The target is an RNA polymerase sigma-70 domain-containing protein from Phyllobacteriaceae, possibly just one domain of it: MEHLNPEFTVAEHWAHLWEWFWELSAARSQGFSGPNPISYSEIADWAELTGNLIRRVEIAIIRKMDAAFLSANAVEQAEAAERAKQKKD

The starting design is an 85-residue minibinder: MSTEEERKELIEEIMKIIEQLMKLMKRLEKLVEREEEYEYYEEESGGEEESEEAEEEYELEEELLEKFAKAIVKLFRKRRKLASV

Computed backbone of the complex, before any changes:
């Protein structure tokens, strides 16, 4: 006999992490060269202001997703800069 | 048609990667908890085996994060193509 809600619980865990990441990403501070990493203080403020209960493992995943996102953003910036150099002609 | 479908498929790929990361992080938590409980109780020098299991999970985590980053880059590129049309 399966546990009461094993599959639904797992699905809910990953779905909210995506939503939370986008919310934090939209509100993150911007540095001179682009977005800054999402800080622990930003996550804490977000959780308090939105009423969301965030766990340590979820914080770890969000920060890992953030590192990957920043890497993707750096690639995009490099490609945009290369295109701009081609057009200075 | 294909541009909107490509975005939907990419978002679905991202959701699957997030699900795999969540499952992996839960496995890592259990491995760490089990290793700490075992060492506390036994105090044997057998931690090398558990260390290798955790190392394999960390390597899988890095692979999943790389796939996530690549999917995000593709998503950015598709938004730019829409703007240029």
């Amino acid at each position: 006999m399966e546990h009461l809600n094993p599959e639904f619980t797992v699905a809910e865990h990953w779905a909210h992490l995506w939503e939370w990441f986008w919310e934090l990403s939209a509100a993150r501070s911007q540095g001179f060269s682009g977005p800054n990493p999402i800080s622990y203080s930003e996550i804490a403020d977000w959780a308090e202001l939105t009423g969301n209960l965030i766990r340590r493992v979820e914080i770890a995943i969000i920060r890992k997703m953030d590192a990957a996102f920043l890497s993707a953003n750096a690639v995009e910036q490099a490609e945009a800069a290369e295109r701009a150099k081609q057009k200075k002609d | 048609m294909s541009t909107e479908e490509e975005r939907k498929e990419l978002i679905e790929e991202i959701m699957k990667i997030i699900e795999q990361l969540m499952k992996l992080m839960k496995r890592l938590e259990k491995l760490v908890e089990r290793e700490e409980e075992y060492e506390y109780y036994e105090e044997e020098s057998g931690g090398e085996e558990e260390s290798e299991e955790a190392e394999e999970e960390y390597e899988l985590e890095e692979e999943l994060l790389e796939k996530f980053a690549k999917a995000i880059v593709k998503l950015f590129r598709k938004r730019r193509k829409l703007a240029s049309v």

The site is mostly helical. The target offers a hydrophobic surface of Trp14, Leu17, Trp18, Val57, Ile61, Met65, Ala68, Phe69 and Ala72, bordered by charged Lys64, Glu76, Glu79 and Arg83. The binder covers it with two helices, and every substitution is made in the binder. All structures and changes in binding described here come from computation, not from experiment.

Problem: What does Met25→Val/Phe76→Leu/Ser84→Glu do to the starting design?

Solution: It gives a predicted gain and becomes the running best. Val25, in the first helix, keeps methionine's contacts with target Val57, Ile61 and Lys64. Leu76, in the second, still meets target Phe69 and Glu76. Glu84 adds a salt bridge to target Arg83 where serine had no steady partner. Charge pairing may help, but the three effects cannot be separated.

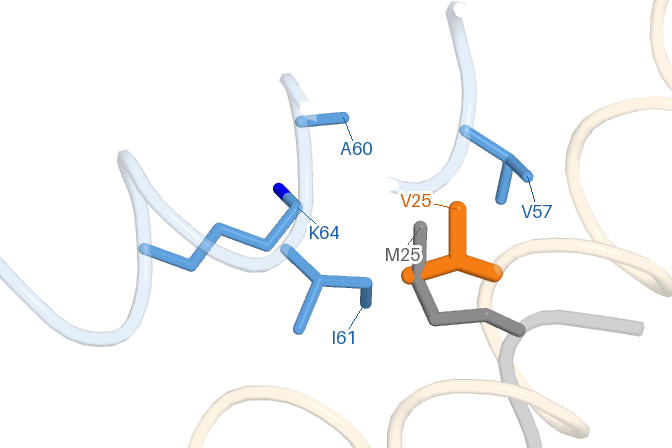
Met25→Val beside target Val57, Ile61 and Lys64, with the old side chain gray, the new one orange and target residues blue. The close-ups each come from a single predicted structure, whose polar contacts are dashed; the discussion ignores those that don't recur across predictions.

Problem: How does Leu21→Asn/Glu61→Ser compare with the running best?

Solution: It scores below, and the model cannot place it reliably. Leu21 only grazed target Ile61, while Glu61 formed a salt bridge with target Lys64. Serine cannot supply that charge, which is one possible cause.

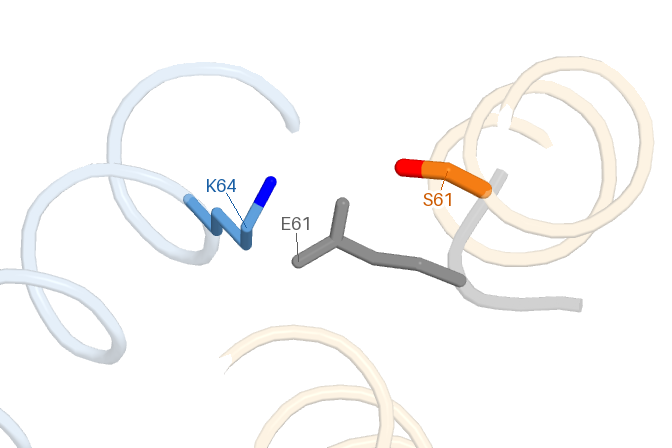
Glu61→Ser near target Lys64.

Problem: What follows from Glu29→Gly/Ala69→Arg?

Solution: The predicted effect is positive, making this the running best. Arg69 extends alanine's contact with target Ala68 to Ser71 and Ala72, plausibly by laying its long chain along the helix. Gly29 gives up glutamate's contact with target Val57. The binder also shifts: its Leu21 and Met22 replace Ile14 and Met15 against target Trp18, and Val25 reaches target Met65. Either substitution could be responsible.

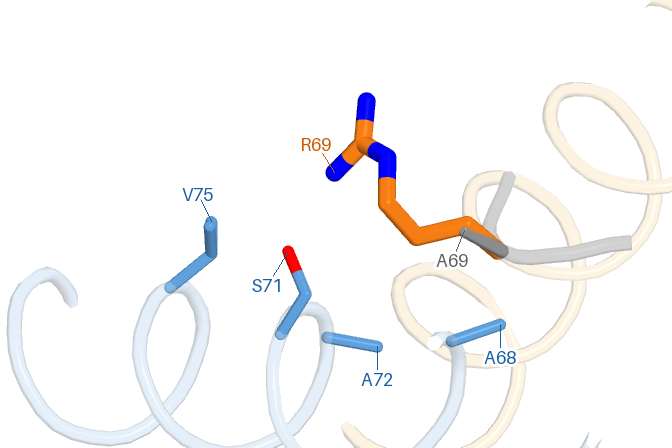
Ala69→Arg with target Ala68, Ser71 and Ala72.

Problem: Does Lys30→Arg/Arg69→Leu help or hurt?

Solution: It is expected to hurt greatly, and no dependable pose emerges. Lys30 merely brushed target Trp14, whereas Arg69 lay along target Ala68, Ser71 and Ala72. Shorter, branched leucine may suit that stretch poorly, though Arg30 could also contribute.

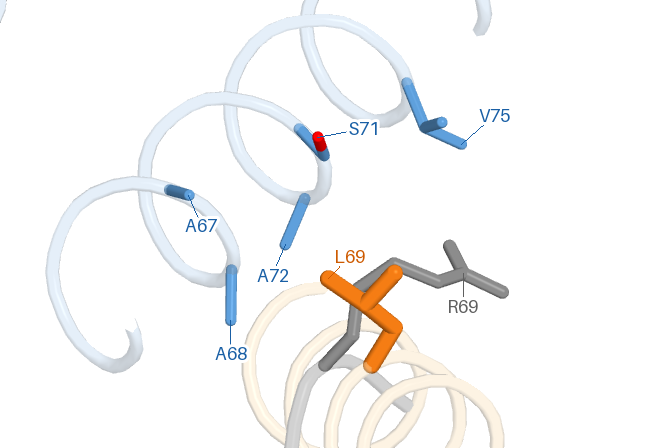
Arg69→Leu near target Ala68, Ser71 and Ala72.

Problem: What about Ile18→Thr/Lys26→Asn/Gly29→Leu, all in the first helix?

Solution: The result is a predicted loss. Thr18 keeps isoleucine's contact with target Trp18, Asn26 settles against target Trp14, and Leu29 reaches target Val57, both replacing faint contacts. These gains do not explain the loss; polar threonine may be a poorer partner for tryptophan.

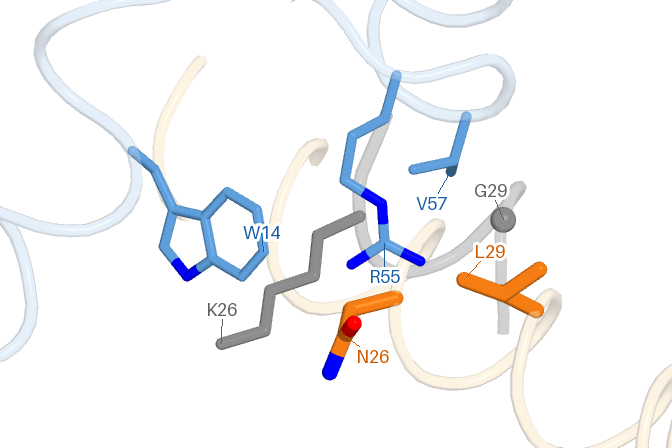
Gly29→Leu and Lys26→Asn near target Trp14 and Val57, with the old binder laid onto the new pose.

Problem: What does Lys30→Gln do by itself?

Solution: It scores about level, so the running best stays. Both side chains only skim target Trp14, and glutamine also brushes target Val10. The charge at this peripheral position seems dispensable.

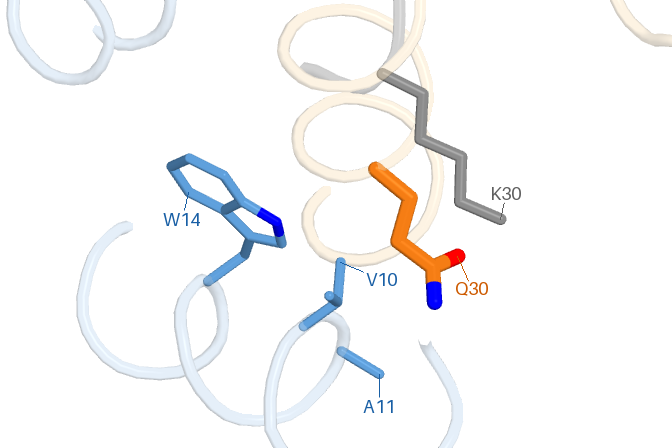
Lys30→Gln near target Val10 and Trp14.

Problem: How does Ile72→Met fare in the second helix?

Solution: This variant is more likely to bind, by the model, and becomes the running best. Isoleucine touched target Phe69 and Ala72; methionine keeps both and adds target Trp18 and Trp22. Binder Leu76 also gains target Ala72. The lone substitution earns the credit, probably because a longer, flexible, sulfur-bearing chain fits well among aromatic rings.

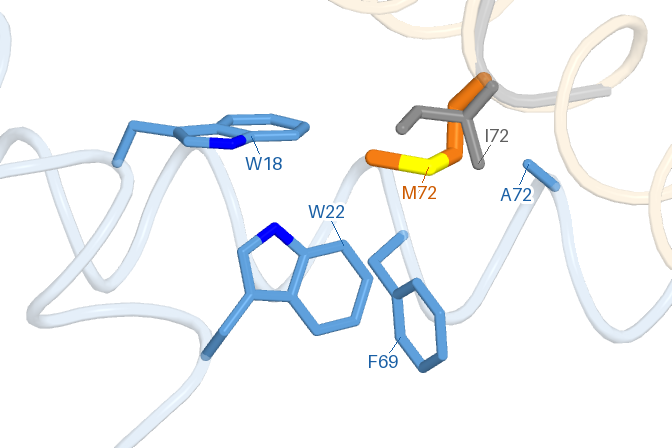
Ile72→Met with target Trp18, Trp22, Phe69 and Ala72.

Problem: What happens with Phe68→Val/Arg77→Ala?

Solution: A large predicted loss follows. Phe68 spanned target Trp18, Met65 and Ala68, but valine reaches only Ala68, and binder Met72 loses both tryptophans. Ala77 forfeits the salt bridge to target Glu79. Thinner hydrophobic packing is a likely cause, though it is not tested separately.

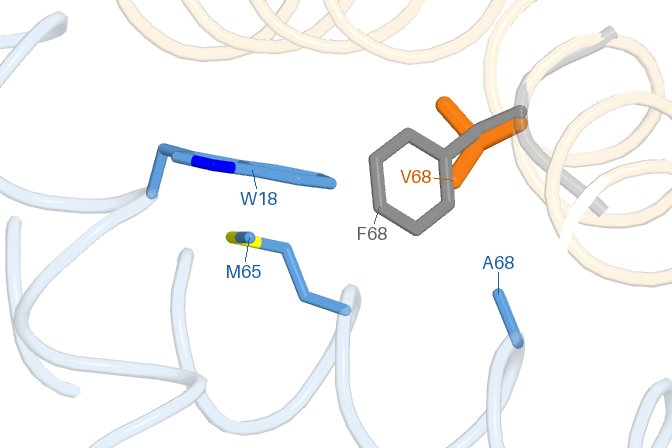
Phe68→Val with target Trp18, Met65 and Ala68.

Problem: What is the effect of Arg77→Lys alone?

Solution: The prediction is essentially unchanged, and arginine stays. Lysine loses the salt bridge to target Glu79 and makes only glancing contacts nearby. That bridge therefore seems to matter little, pointing to Phe68→Val as the likelier cause of the preceding loss.

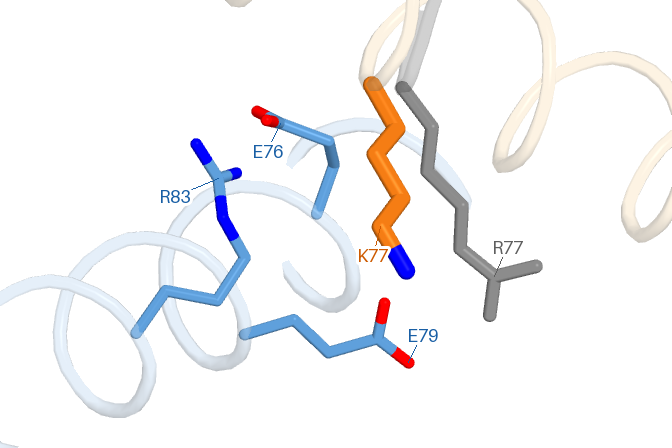
Arg77→Lys near target Glu76, Glu79 and Arg83.

Problem: Where does Ile18→Tyr/Arg79→Trp land?

Solution: It scores below the running best. Tyr18 meets target Trp18 as isoleucine did, while Trp79 loses arginine's faint contact with target Trp22. The added bulk finds no new partner, but the contacts leave the loss unexplained.

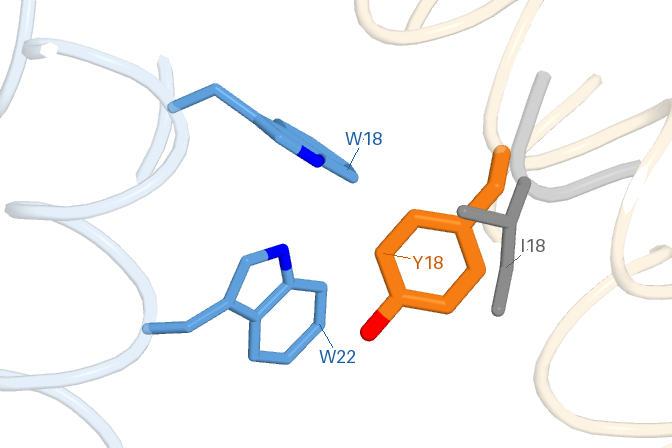
Ile18→Tyr with target Trp18 and Trp22.

Problem: And Ile18→Phe/Leu65→Phe?

Solution: The predicted effect is strongly negative. Position 18 still touches target Trp18, and position 65 still touches target Lys64. Unchanged partners offer no explanation, although rigid rings might fit badly where aliphatic chains sat.

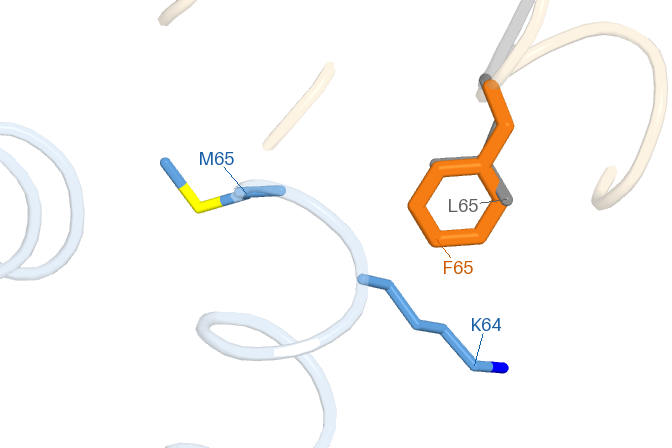
Leu65→Phe with target Lys64 and Met65.

Problem: What comes of Val25→Ala/Lys26→Ser/Arg69→Ser?

Solution: Binding becomes less likely, by the model. Ala25 keeps target Met65 but loses Leu17, and Ser26 loosens lysine's contact with target Trp14. Ser69 gains a hydrogen bond to the backbone of target Ala68 but loses Ser71. One hydrogen bond apparently cannot repay three shortened side chains.

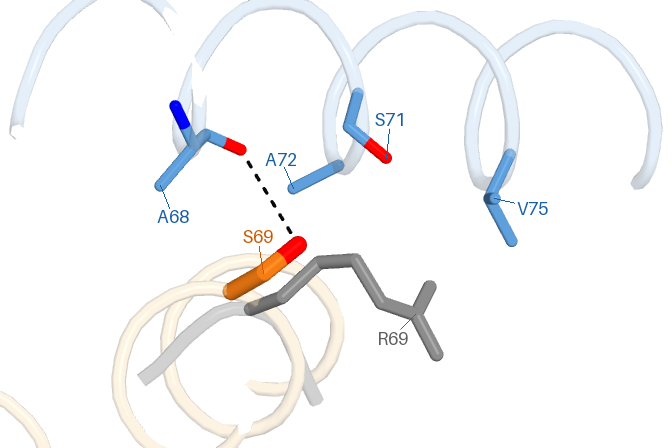
Arg69→Ser with target Ala68, Ser71 and Ala72.

Problem: How does the model judge Lys30→Ser/Glu61→Val/Arg77→Tyr?

Solution: It scores far below the running best. Ser30 has no steady partner, Val61 touches target Lys64 without a salt bridge, and Tyr77 trades its bridge to target Glu79 for contact with Arg83. The binder shifts, taking Leu21 and Met22 off target Trp18. Positions 30 and 77 tolerated milder changes, so suspicion falls on Glu61→Val, without proof.

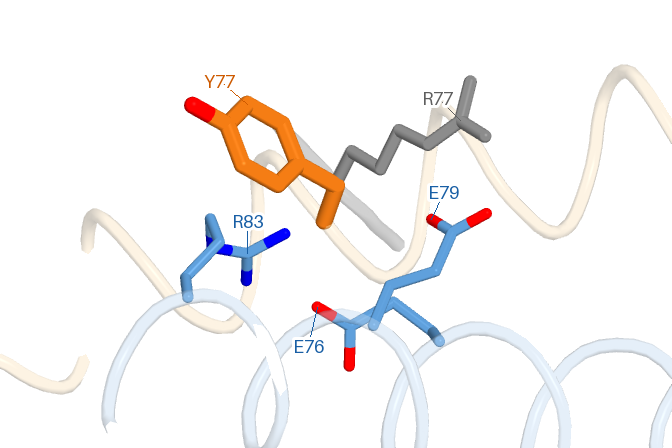
Arg77→Tyr with target Glu76, Glu79 and Arg83.

Problem: What do the conservative substitutions Met22→Leu/Glu61→Asp achieve?

Solution: They are expected to hurt. Leu22 keeps target Trp18 but loses Ala15. Asp61 retains the negative charge yet loses steady contact with target Lys64, suggesting that glutamate's extra methylene supplies needed reach.

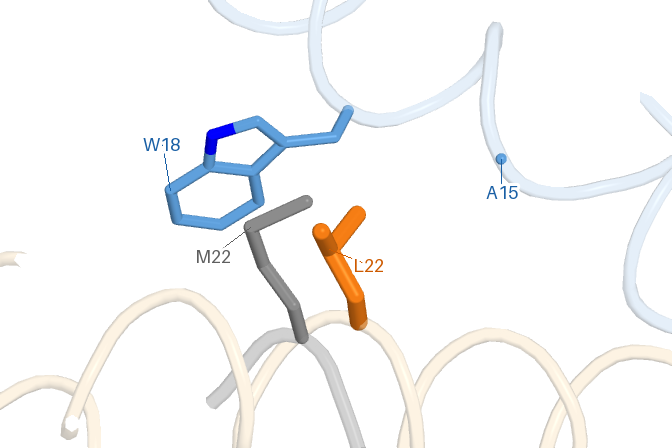
Met22→Leu with target Ala15 and Trp18.

Problem: What results from Val25→Ala/Gly29→Ala/Glu33→Asp?

Solution: The model gives a predicted loss. Ala25 exchanges target Leu17 and Met65 for Ile61, Ala29 loses glycine's faint contacts, and Asp33 lets go of target Trp14. The pose shifts, again pulling binder Leu21 and Met22 from target Trp18. Together these substitutions seem to unseat the first helix.

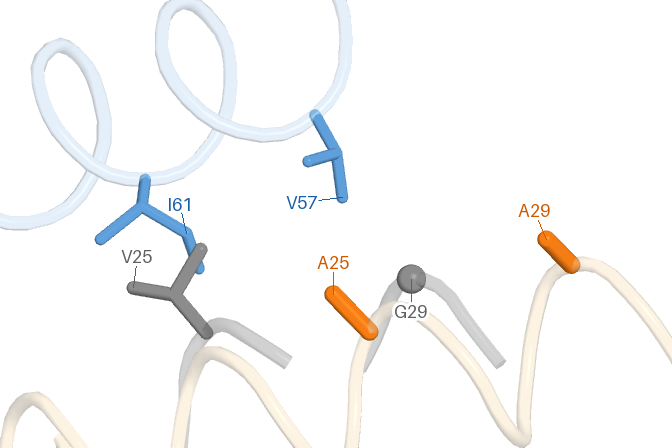
Val25→Ala and Gly29→Ala near target Val57 and Ile61, with the old binder laid onto the new pose.

Problem: How does Met22→Lys/Ala54→Leu compare?

Solution: It scores above the running best and replaces it. Lys22 loses target Ala15 but keeps Trp18, whose ring can suit a long chain with a positive tip. Position 54 has no steady target contact before or after, while binder Glu36 gains target Val57. The contacts do not reveal which substitution helps.

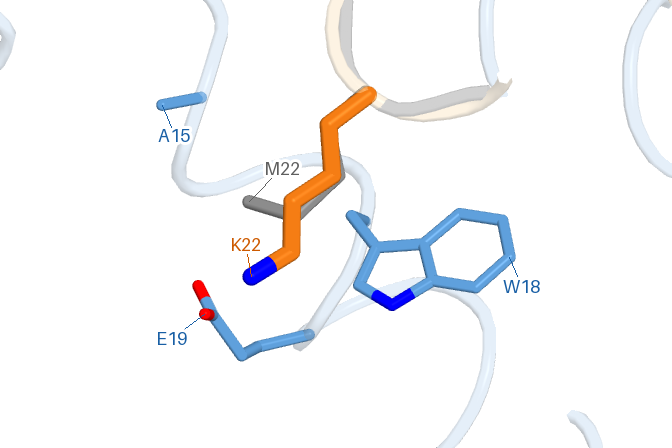
Met22→Lys with target Ala15, Trp18 and Glu19.

This variant is the best overall and scores far above the starting design. It has a confidently predicted interface and carries Met22→Lys/Met25→Val/Glu29→Gly/Ala54→Leu/Ala69→Arg/Ile72→Met/Phe76→Leu/Ser84→Glu.

Its sequence is: MSTEEERKELIEEIMKIIEQLKKLVKRLGKLVEREEEYEYYEEESGGEEESEELEEEYELEEELLEKFRKAMVKLLRKRRKLAEV

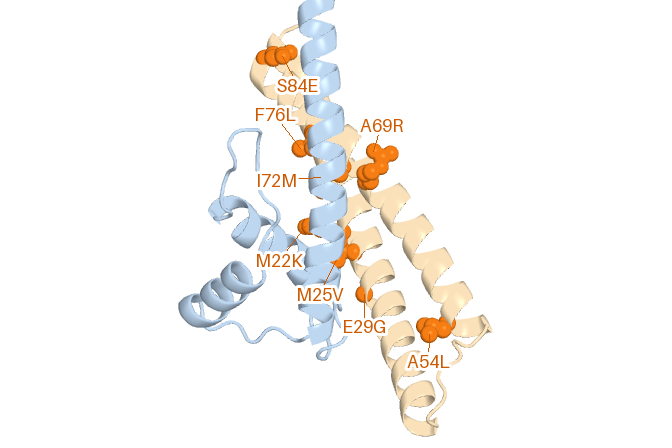
The whole final complex, with the target pale blue, the binder pale orange and side chains that differ from the start as orange spheres.

The predictions favor a binder that surrounds target Trp18, here with Ile18, Leu21, Lys22, Phe68 and Met72. The clearest evidence is for flexible methionine at 72, which also reaches target Trp22 and Phe69. Grouped substitutions suggest a large aromatic at 68, isoleucine at 18, and valine at 25 against target Leu17 and Met65. They also support long arginine at 69 along the target helix and glutamate at 61 to pair with target Lys64. Binder positions 30 and 77 tolerate glutamine and lysine, respectively. The predictions argue against shrinking the central side chains, shortening or neutralizing Glu61, and putting rings at 18 or 65, though each of these changes comes only in combination with others.